Target, a bacterial carrier domain-containing protein: MYQDKLRELLSKHGKLSVDAHGLETESDLYEAGLTSLTTVNLMLAIEDEFDVEFSDSMLSRKTFQSIGALCDALEELLD

Starting binder, a nanobody: QVKLQQSGGGLVQPGGSLRLSCAASESITYRYFMGWYRQAPGNQRELVATISSGGWPLYADSVKGRFTISRDNAKNTVYLQMNNLEPGDTAVYYCNLLLIPSRGGREDYWGQGTQVTVSS

Modelled complex:
């Protein structure tokens, strides 16, 4: 549902070592080059794009570990 | 306006330890990230460690396993325990508070910086 936009945001803000559009949904984003700084920047970009607010409990490595995890979080926030 | 009071820093031998503190002047009711950046001469300022309002610590790869960020909510203070220091850790360390209010402007606050010097 949100994968195309998430891949676009990863491409703009993630500074990954690989093309975000070619990542598998379950690939580990930190192994792909996501850093502590780019995690914060990506989080802010996602909140702006989807007009959502991650809860304190959602702000975790688990949420940002893969495109699939980010999709799951967005489905919860937008439902 | 939030003010950040830094303490700690100084000169230490390689392998030594230092602890940095940063106290916010008031309780923070918004979501935030609070932590440290550092800047060595000729380099850009880089994130060292930060901790979210929910307690999620994030570290630069270069300091993982050596530095630990922690928080004392009662004192509005974060701490950076720096162990096994190396000459490459020499820099000015700046406390940073990134406030993330709901549907408001995001705001960065910075401490004045403290010098950490690891002599080789």
């Amino acid at each position: 549902m949100y994968q195309d936009k998430l891949r676009e945001l990863l491409s703009k803000h993630g500074k990954l070592s690989v093309d975000a559009h070619g990542l598998e949904t379950e690939s580990d984003l930190y192994e792909a080059g996501l850093t502590s700084l780019t995690t914060v920047n990506l989080m802010l970009a996602i909140e702006d794009e989807f007009d959502v607010e991650f809860s304190d409990s959602m702000l975790s490595r688990k949420t940002f570990q893969s495109i699939g995890a980010l999709c799951d979080a967005l489905e919860e926030l937008l439902d | 306006q939030v003010k950040l009071q830094q303490s700690g820093g100084g000169l230490v031998q390689p392998g030594g330890s230092l602890r940095l503190s940063c106290a916010a002047s008031e309780s923070i009711t918004y979501r935030y990230f609070m932590g440290w950046y550092r800047q060595a001469p000729g380099n850009q300022r880089e994130l060292v460690a930060t901790i979210s309002s929910g307690g999620w610590p994030l570290y630069a790869d270069s300091v993982k396993g050596r530095f630990t960020i922690s928080r004392d909510n009662a004192k509005n203070t974060v701490y950076l325990q720096m162990n096994n220091l190396e000459p490459g850790d020499t820099a000015v360390y700046y406390c940073n508070l990134l406030l993330i209010p709901s549907r408001g402007g995001r705001e960065d606050y910075w401490g004045q910086g403290t010098q950490v010097t690891v002599s080789s």

The site was largely helical. The target offered a hydrophobic surface including Leu37, Val40, Met43, Leu44, Leu59 and Phe64, alongside the acidic Glu47, Asp48, Glu53 and Asp56. The nanobody met it with all three CDR loops and with framework Leu47. Numbering is sequential along each chain and follows no antibody scheme. Every structure and every effect on binding here was computed by a predictive model, not measured.

Trial 1 combined F33Y in CDR1 with S102G in CDR3. Phe33 had rested on the target's Val40 and Met43, and Ser102 had hydrogen-bonded to its Glu53. Given these changes, the model expected greatly diminished binding, so the starting design remained the incumbent, the best so far. The variant could not be placed reliably. An added hydroxyl may have suited the hydrophobic patch poorly, but the two changes were not separated.

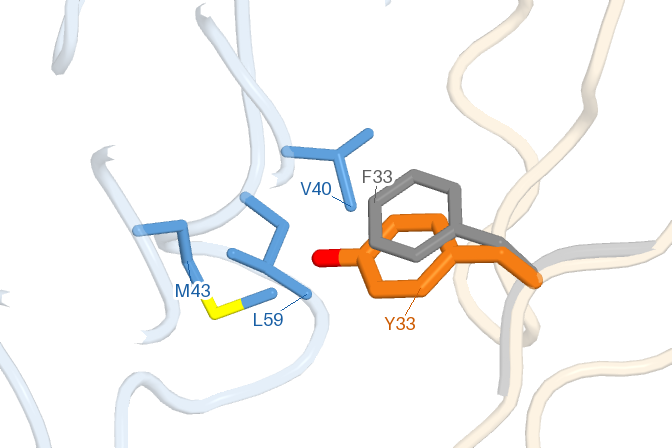
F33Y, laid onto the earlier design's pose, with the old side chain gray, the new one orange and target Val40, Met43 and Leu59 blue. Throughout, dashed lines are the polar contacts of just the one model drawn; the discussion ignores those that don't recur across predictions.

Trial 2 made Y30S in CDR1 and R103P in CDR3, where neither old residue had held a steady contact. Set against the incumbent, the variant was a stronger predicted binder, and both changes were carried forward. Pro103 lay against the target's Glu47, Asp51 and Val52, while binder Ser102 and Arg106 lost their polar bonds to the target. The new packing, perhaps with a stiffer loop, may have outweighed those losses, although Y30S could also have contributed.

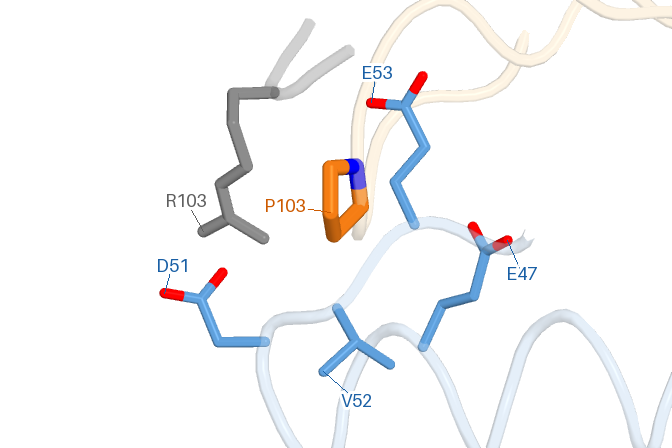
R103P near target Glu47, Asp51, Val52 and Glu53, with the old binder laid onto the new pose.

Trial 3 paired W56N in CDR2 with R106V in CDR3. Trp56 had spread across the target's Thr39, Leu59, Ser60, Arg61 and Phe64, and Arg106 had leaned on its Leu44. Predicted binding went down sharply, and the pair was dropped. No trustworthy pose emerged. Asparagine cannot cover the surface that an indole ring does, which was a likely cause, though the valine may have shared in it.

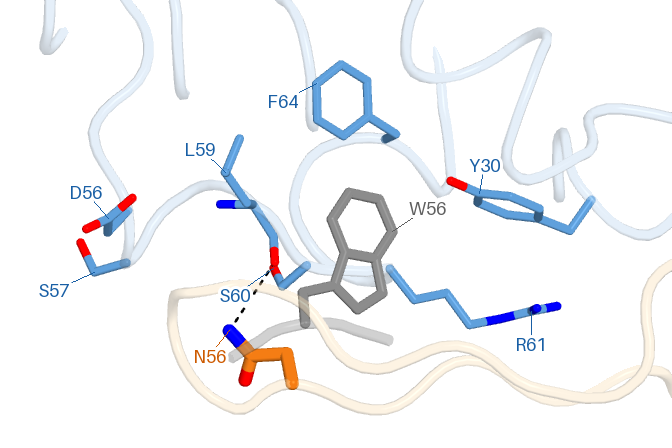
W56N with target Tyr30, Asp56, Ser57, Leu59, Ser60, Arg61 and Phe64.

Trial 4 introduced R31L in CDR1 and L58I in CDR2. Arg31 had formed salt bridges with the target's Glu47 and Glu53, lain against Glu53 and hydrogen-bonded to the Phe54 backbone. Binder Leu58 had rested on target Ser36. The pair greatly weakened the modelled interaction and was discarded. The model settled on no dependable arrangement. Losing a positive charge among acids seemed costly, but the isoleucine's effect was unresolved.

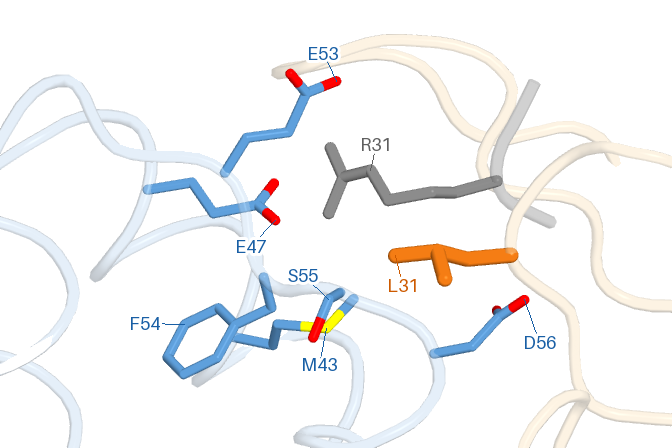
R31L with target Met43, Glu47, Glu53, Phe54, Ser55 and Asp56.

Trial 5 was S52L in CDR2, where the serine had only grazed target Leu59. The model suggested lower affinity than before, and the incumbent stood. Leu52 did pack against Leu59, and binder Pro103 reached target Glu53, but the hydrogen bonds from Arg31 to the target's Phe54 backbone and from Ser53 to its Asp56 disappeared. The extra bulk probably nudged these polar groups out of position.

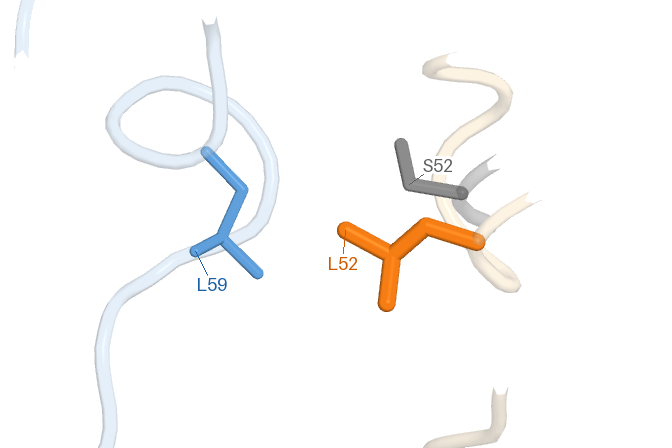
S52L beside target Leu59.

Trial 6 made R106M, replacing the arginine that lay on target Leu44. Computationally, this binder compared very unfavorably with the incumbent and was set aside. Met106 only skimmed the target's Val40 and Leu44. Binder Arg31 and Ser52 gained contacts with target Leu59, and Trp56 with target Tyr30, while Phe33 left target Met43 and Leu47 left target Ser36 and Leu37. The pattern suggested that the nanobody had tilted away from part of the hydrophobic surface.

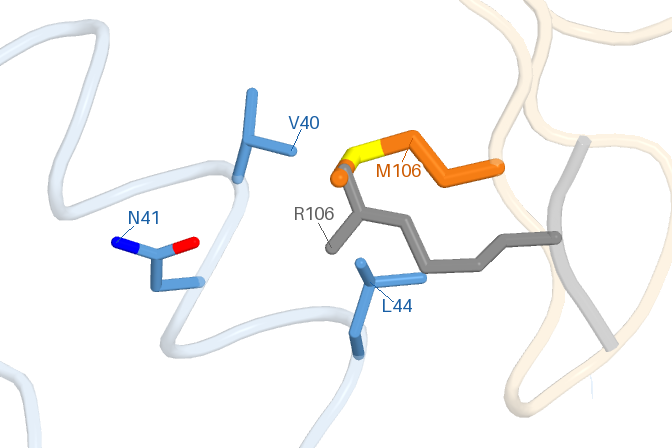
R106M with target Val40, Asn41 and Leu44.

Trial 7 combined R31N and L58Y. Arg31 had engaged the target's Glu47, Glu53 and Phe54, and Leu58 its Ser36. Given this pair, the model expected much diminished binding, and neither change was kept. The binder's position was too uncertain to read contacts from. Asparagine is polar but lacks arginine's reach and charge, and tyrosine may have crowded Ser36, so either could have been responsible.

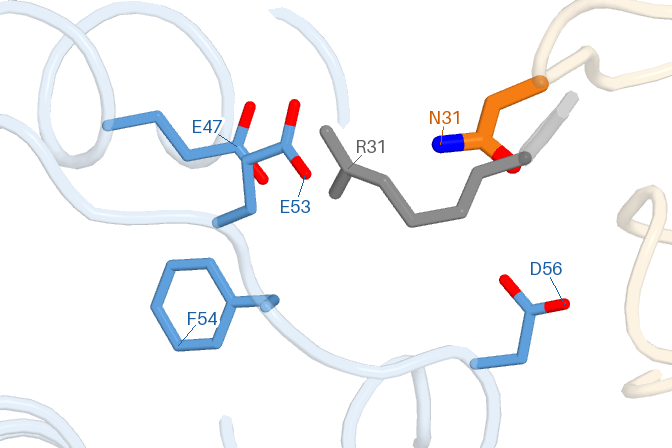
R31N with target Glu47, Glu53, Phe54 and Asp56.

Trial 8 tested L58Q alone, at the leucine resting on target Ser36. Against the incumbent, the variant was a far weaker predicted binder and was dropped. Gln58 kept the packing and added a hydrogen bond to Ser36, but binder Pro103 slipped from the target's Asp51 and Val52 toward Glu53. The new bond may not have repaid the cost of stripping water from an amide. This also raised the possibility that position 58 had contributed in trials 4 and 7.

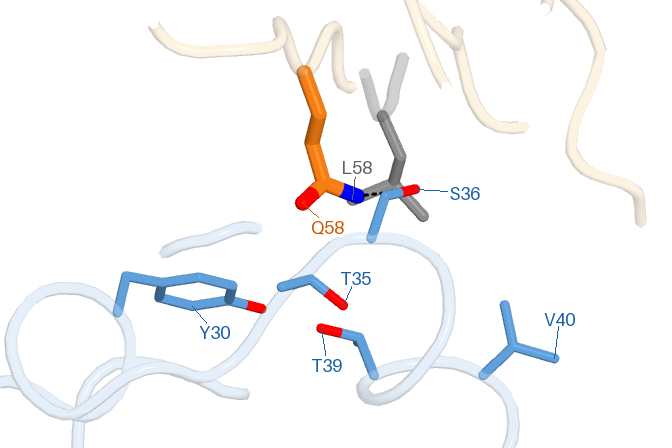
L58Q with target Tyr30, Thr35, Ser36, Thr39 and Val40.

Trial 9 was G54R in CDR2, where the glycine had brushed target Asp56. Binding went down steeply in the prediction, and glycine stayed. Arg54 lay against the target's Asp56 and Ser57 without forming a salt bridge, and binder Pro103 gained contact with target Glu53. These contacts did not explain the loss. The loop may have needed a backbone shape that glycine adopts more easily.

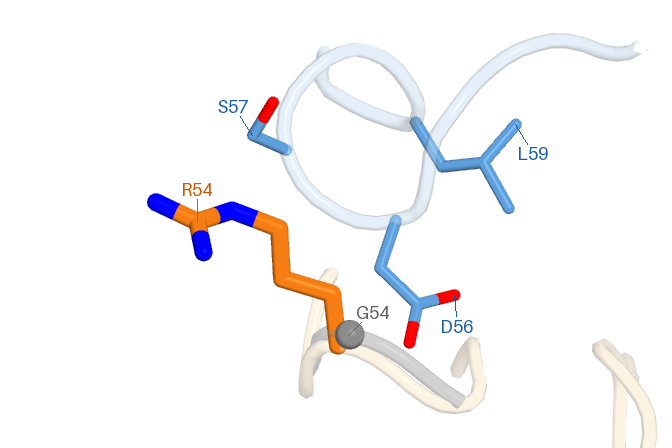
G54R with target Asp56, Ser57 and Leu59.

Trial 10 joined P57A in CDR2 with S102G. Neither old residue touched the target consistently in the incumbent. The pair strengthened the predicted interaction, and this design became the incumbent. Ala57 made no steady contact, Gly102 just reached target Glu53, and Pro103 came off target Glu47, so the contacts offered little explanation. Either change might have eased its loop into a better shape. The tolerance of S102G here pointed toward F33Y as the problem in trial 1, although the backgrounds differed.

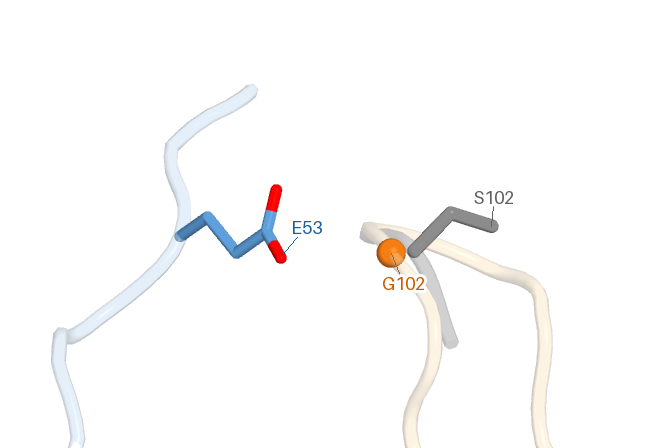
S102G beside target Glu53.

Trial 11 restored two starting residues with G102S and P103R. Gly102 had grazed the target's Glu53, and Pro103 had sat on its Asp51 and Val52. The model suggested that this left affinity lower, and the incumbent was retained. Ser102 and Arg103 only brushed Glu53, while binder Arg106 regained its hydrogen bond to the backbone of target Leu44. Loss of the proline's packing was a plausible cause, though it could not be separated from loss of the glycine.

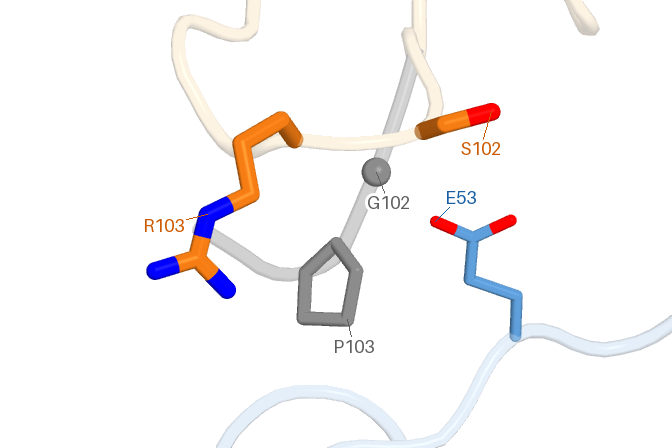
P103R and G102S near target Glu53, with the old binder laid onto the new pose.

Trial 12 made R106H, at the arginine leaning on target Leu44. Computationally, the binder carrying it bound favorably compared with the incumbent, and took its place. His106 also rested on Leu44, and no new contact accounted for the gain. Since flexible methionine had fared poorly, a compact polar ring may have fitted this spot better than either long side chain.

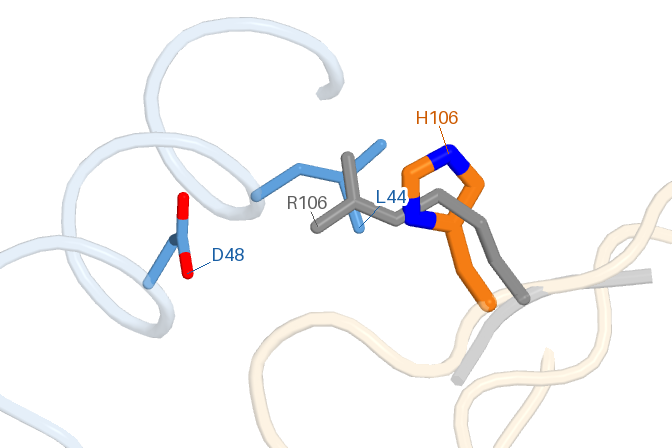
R106H with target Leu44 and Asp48.

Trial 13 was D108Q, at a CDR3 aspartate with no lasting target contact. Given this change, the model expected essentially unaltered binding, and it was not adopted. Gln108 likewise found no partner. The charge removed probably lay too far from the target's acids to matter.

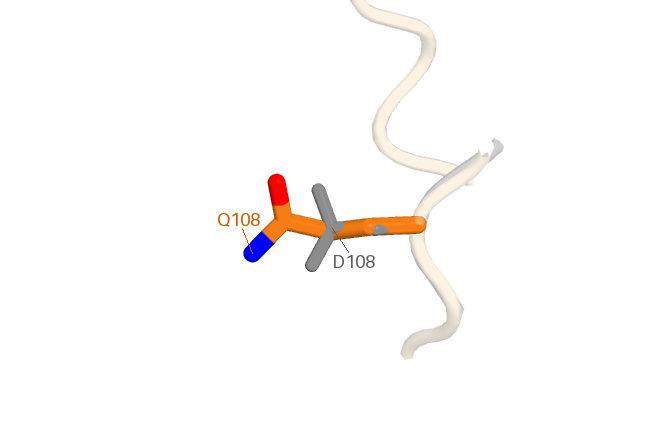
D108Q, with no target residue close enough to be drawn.

Trial 14 made P101L in CDR3, where the proline had lightly touched target Glu53. The variant was predicted to be a roughly equivalent binder, so the incumbent stayed. Leu101 touched Glu53 just as lightly, and the backbone of binder Tyr59 lost its hydrogen bond to target Ser36. Position 101 appeared too peripheral for this exchange to count for much.

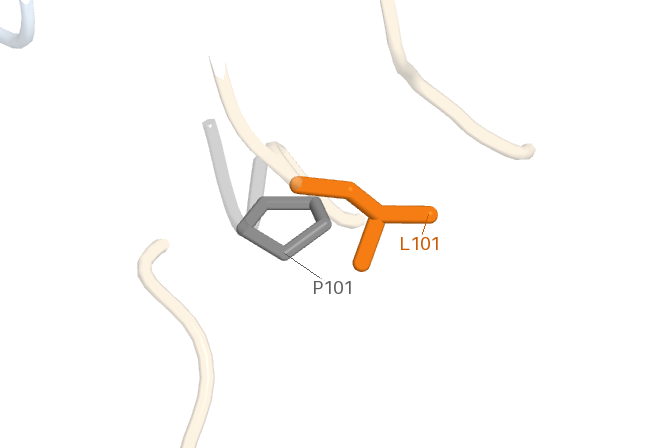
P101L, with no target residue near enough to be shown.

Trial 15 tested R31E alone. In the incumbent, Arg31 had formed a salt bridge with the target's Glu47, packed against its Glu53 and hydrogen-bonded to its Phe54 backbone. Predicted binding went far down, and arginine was retained. Glu31 instead lay on the target's Ser55 and Asp56 and bonded to the Asp56 backbone, with its charge close to both Glu53 and Asp56. Repulsion probably compounded the lost salt bridge, a reading consistent with the designs carrying neutral leucine or asparagine here.

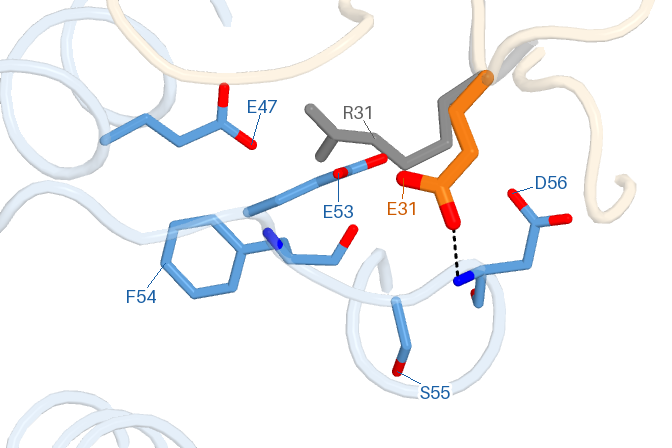
R31E with target Glu47, Glu53, Phe54, Ser55 and Asp56.

Trial 16 paired T29F in CDR1 with D108Q. Neither old residue had been in steady contact with the target. The pair left the modelled interaction about as it was and was not carried forward. Phe29 and Gln108 made no stable contacts either, so the added ring presumably had no target surface to cover.

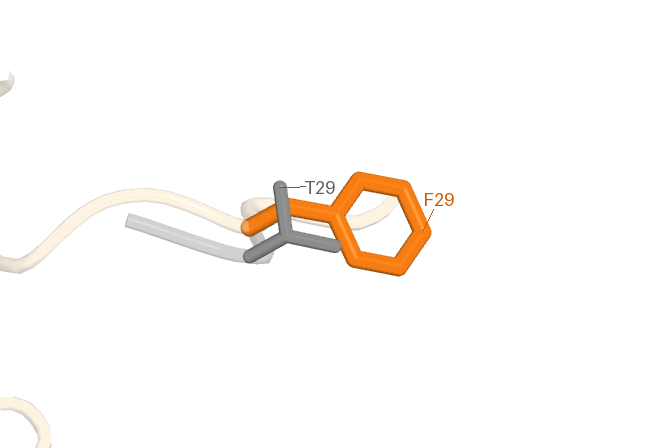
T29F, with no target residue close enough to appear.

Trial 17 was P103N. In this incumbent, Pro103 had lain across the target's Glu47, Asp51, Val52 and Glu53. The model suggested much lower affinity than before, and the change was rejected. Asn103 traded that packing for a hydrogen bond from its backbone to Glu53. This single change supported a role for the proline itself, probably through the fit of its ring, its restraint of the loop, or both.

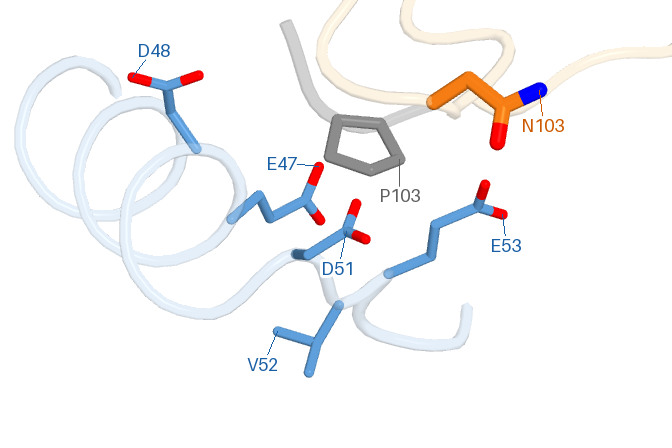
P103N with target Glu47, Asp48, Asp51, Val52 and Glu53.

The best design overall was the incumbent from trial 12, carrying Y30S, P57A, S102G, R103P and R106H. It was predicted to bind far better than the start, and its interface was modelled with confidence.

Final binder: QVKLQQSGGGLVQPGGSLRLSCAASESITSRYFMGWYRQAPGNQRELVATISSGGWALYADSVKGRFTISRDNAKNTVYLQMNNLEPGDTAVYYCNLLLIPGPGGHEDYWGQGTQVTVSS

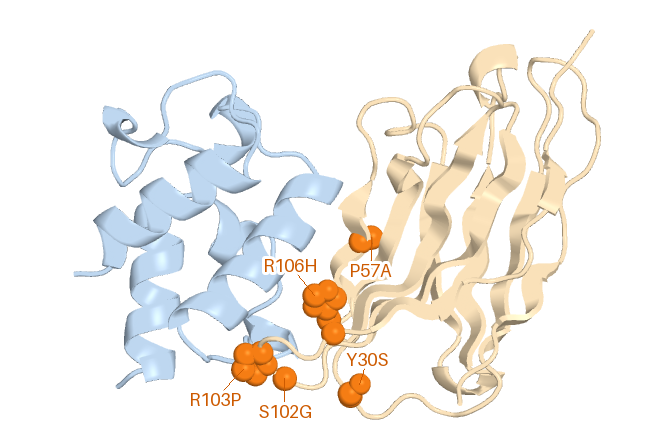
The whole final complex, with the target pale blue, the binder pale orange and the side chains that differ from the start as orange spheres.

Against this target, the predictions favored close hydrophobic packing together with a well-placed positive charge. That charge was the binder's Arg31, long enough to pair with target Glu47 and reach the Phe54 backbone. They favored aromatic side chains at Phe33, over target Val40 and Met43, and at Trp56, over the patch around target Leu59 and Phe64, although both were varied only in paired changes. Binder Leu47 and Leu58 supplied nonpolar packing around target Ser36, while Ser53 and the Tyr59 backbone supplied hydrogen bonds. In CDR3, the preference was for proline at 103, against target Glu47 and the Asp51 to Glu53 loop, and for histidine at 106, on target Leu44. The binder's Ser30, Ala57 and Gly102 belonged to improved designs but were never isolated.

The predictions disfavored an acid at binder position 31, bulky replacements for Ser52 or Gly54, glutamine at 58, asparagine at 103 and methionine at 106, and were largely indifferent to the changes tried at 29, 101 and 108. An added hydrogen bond or packing contact was no assurance of improvement, and several variants that gained one were predicted to bind worse.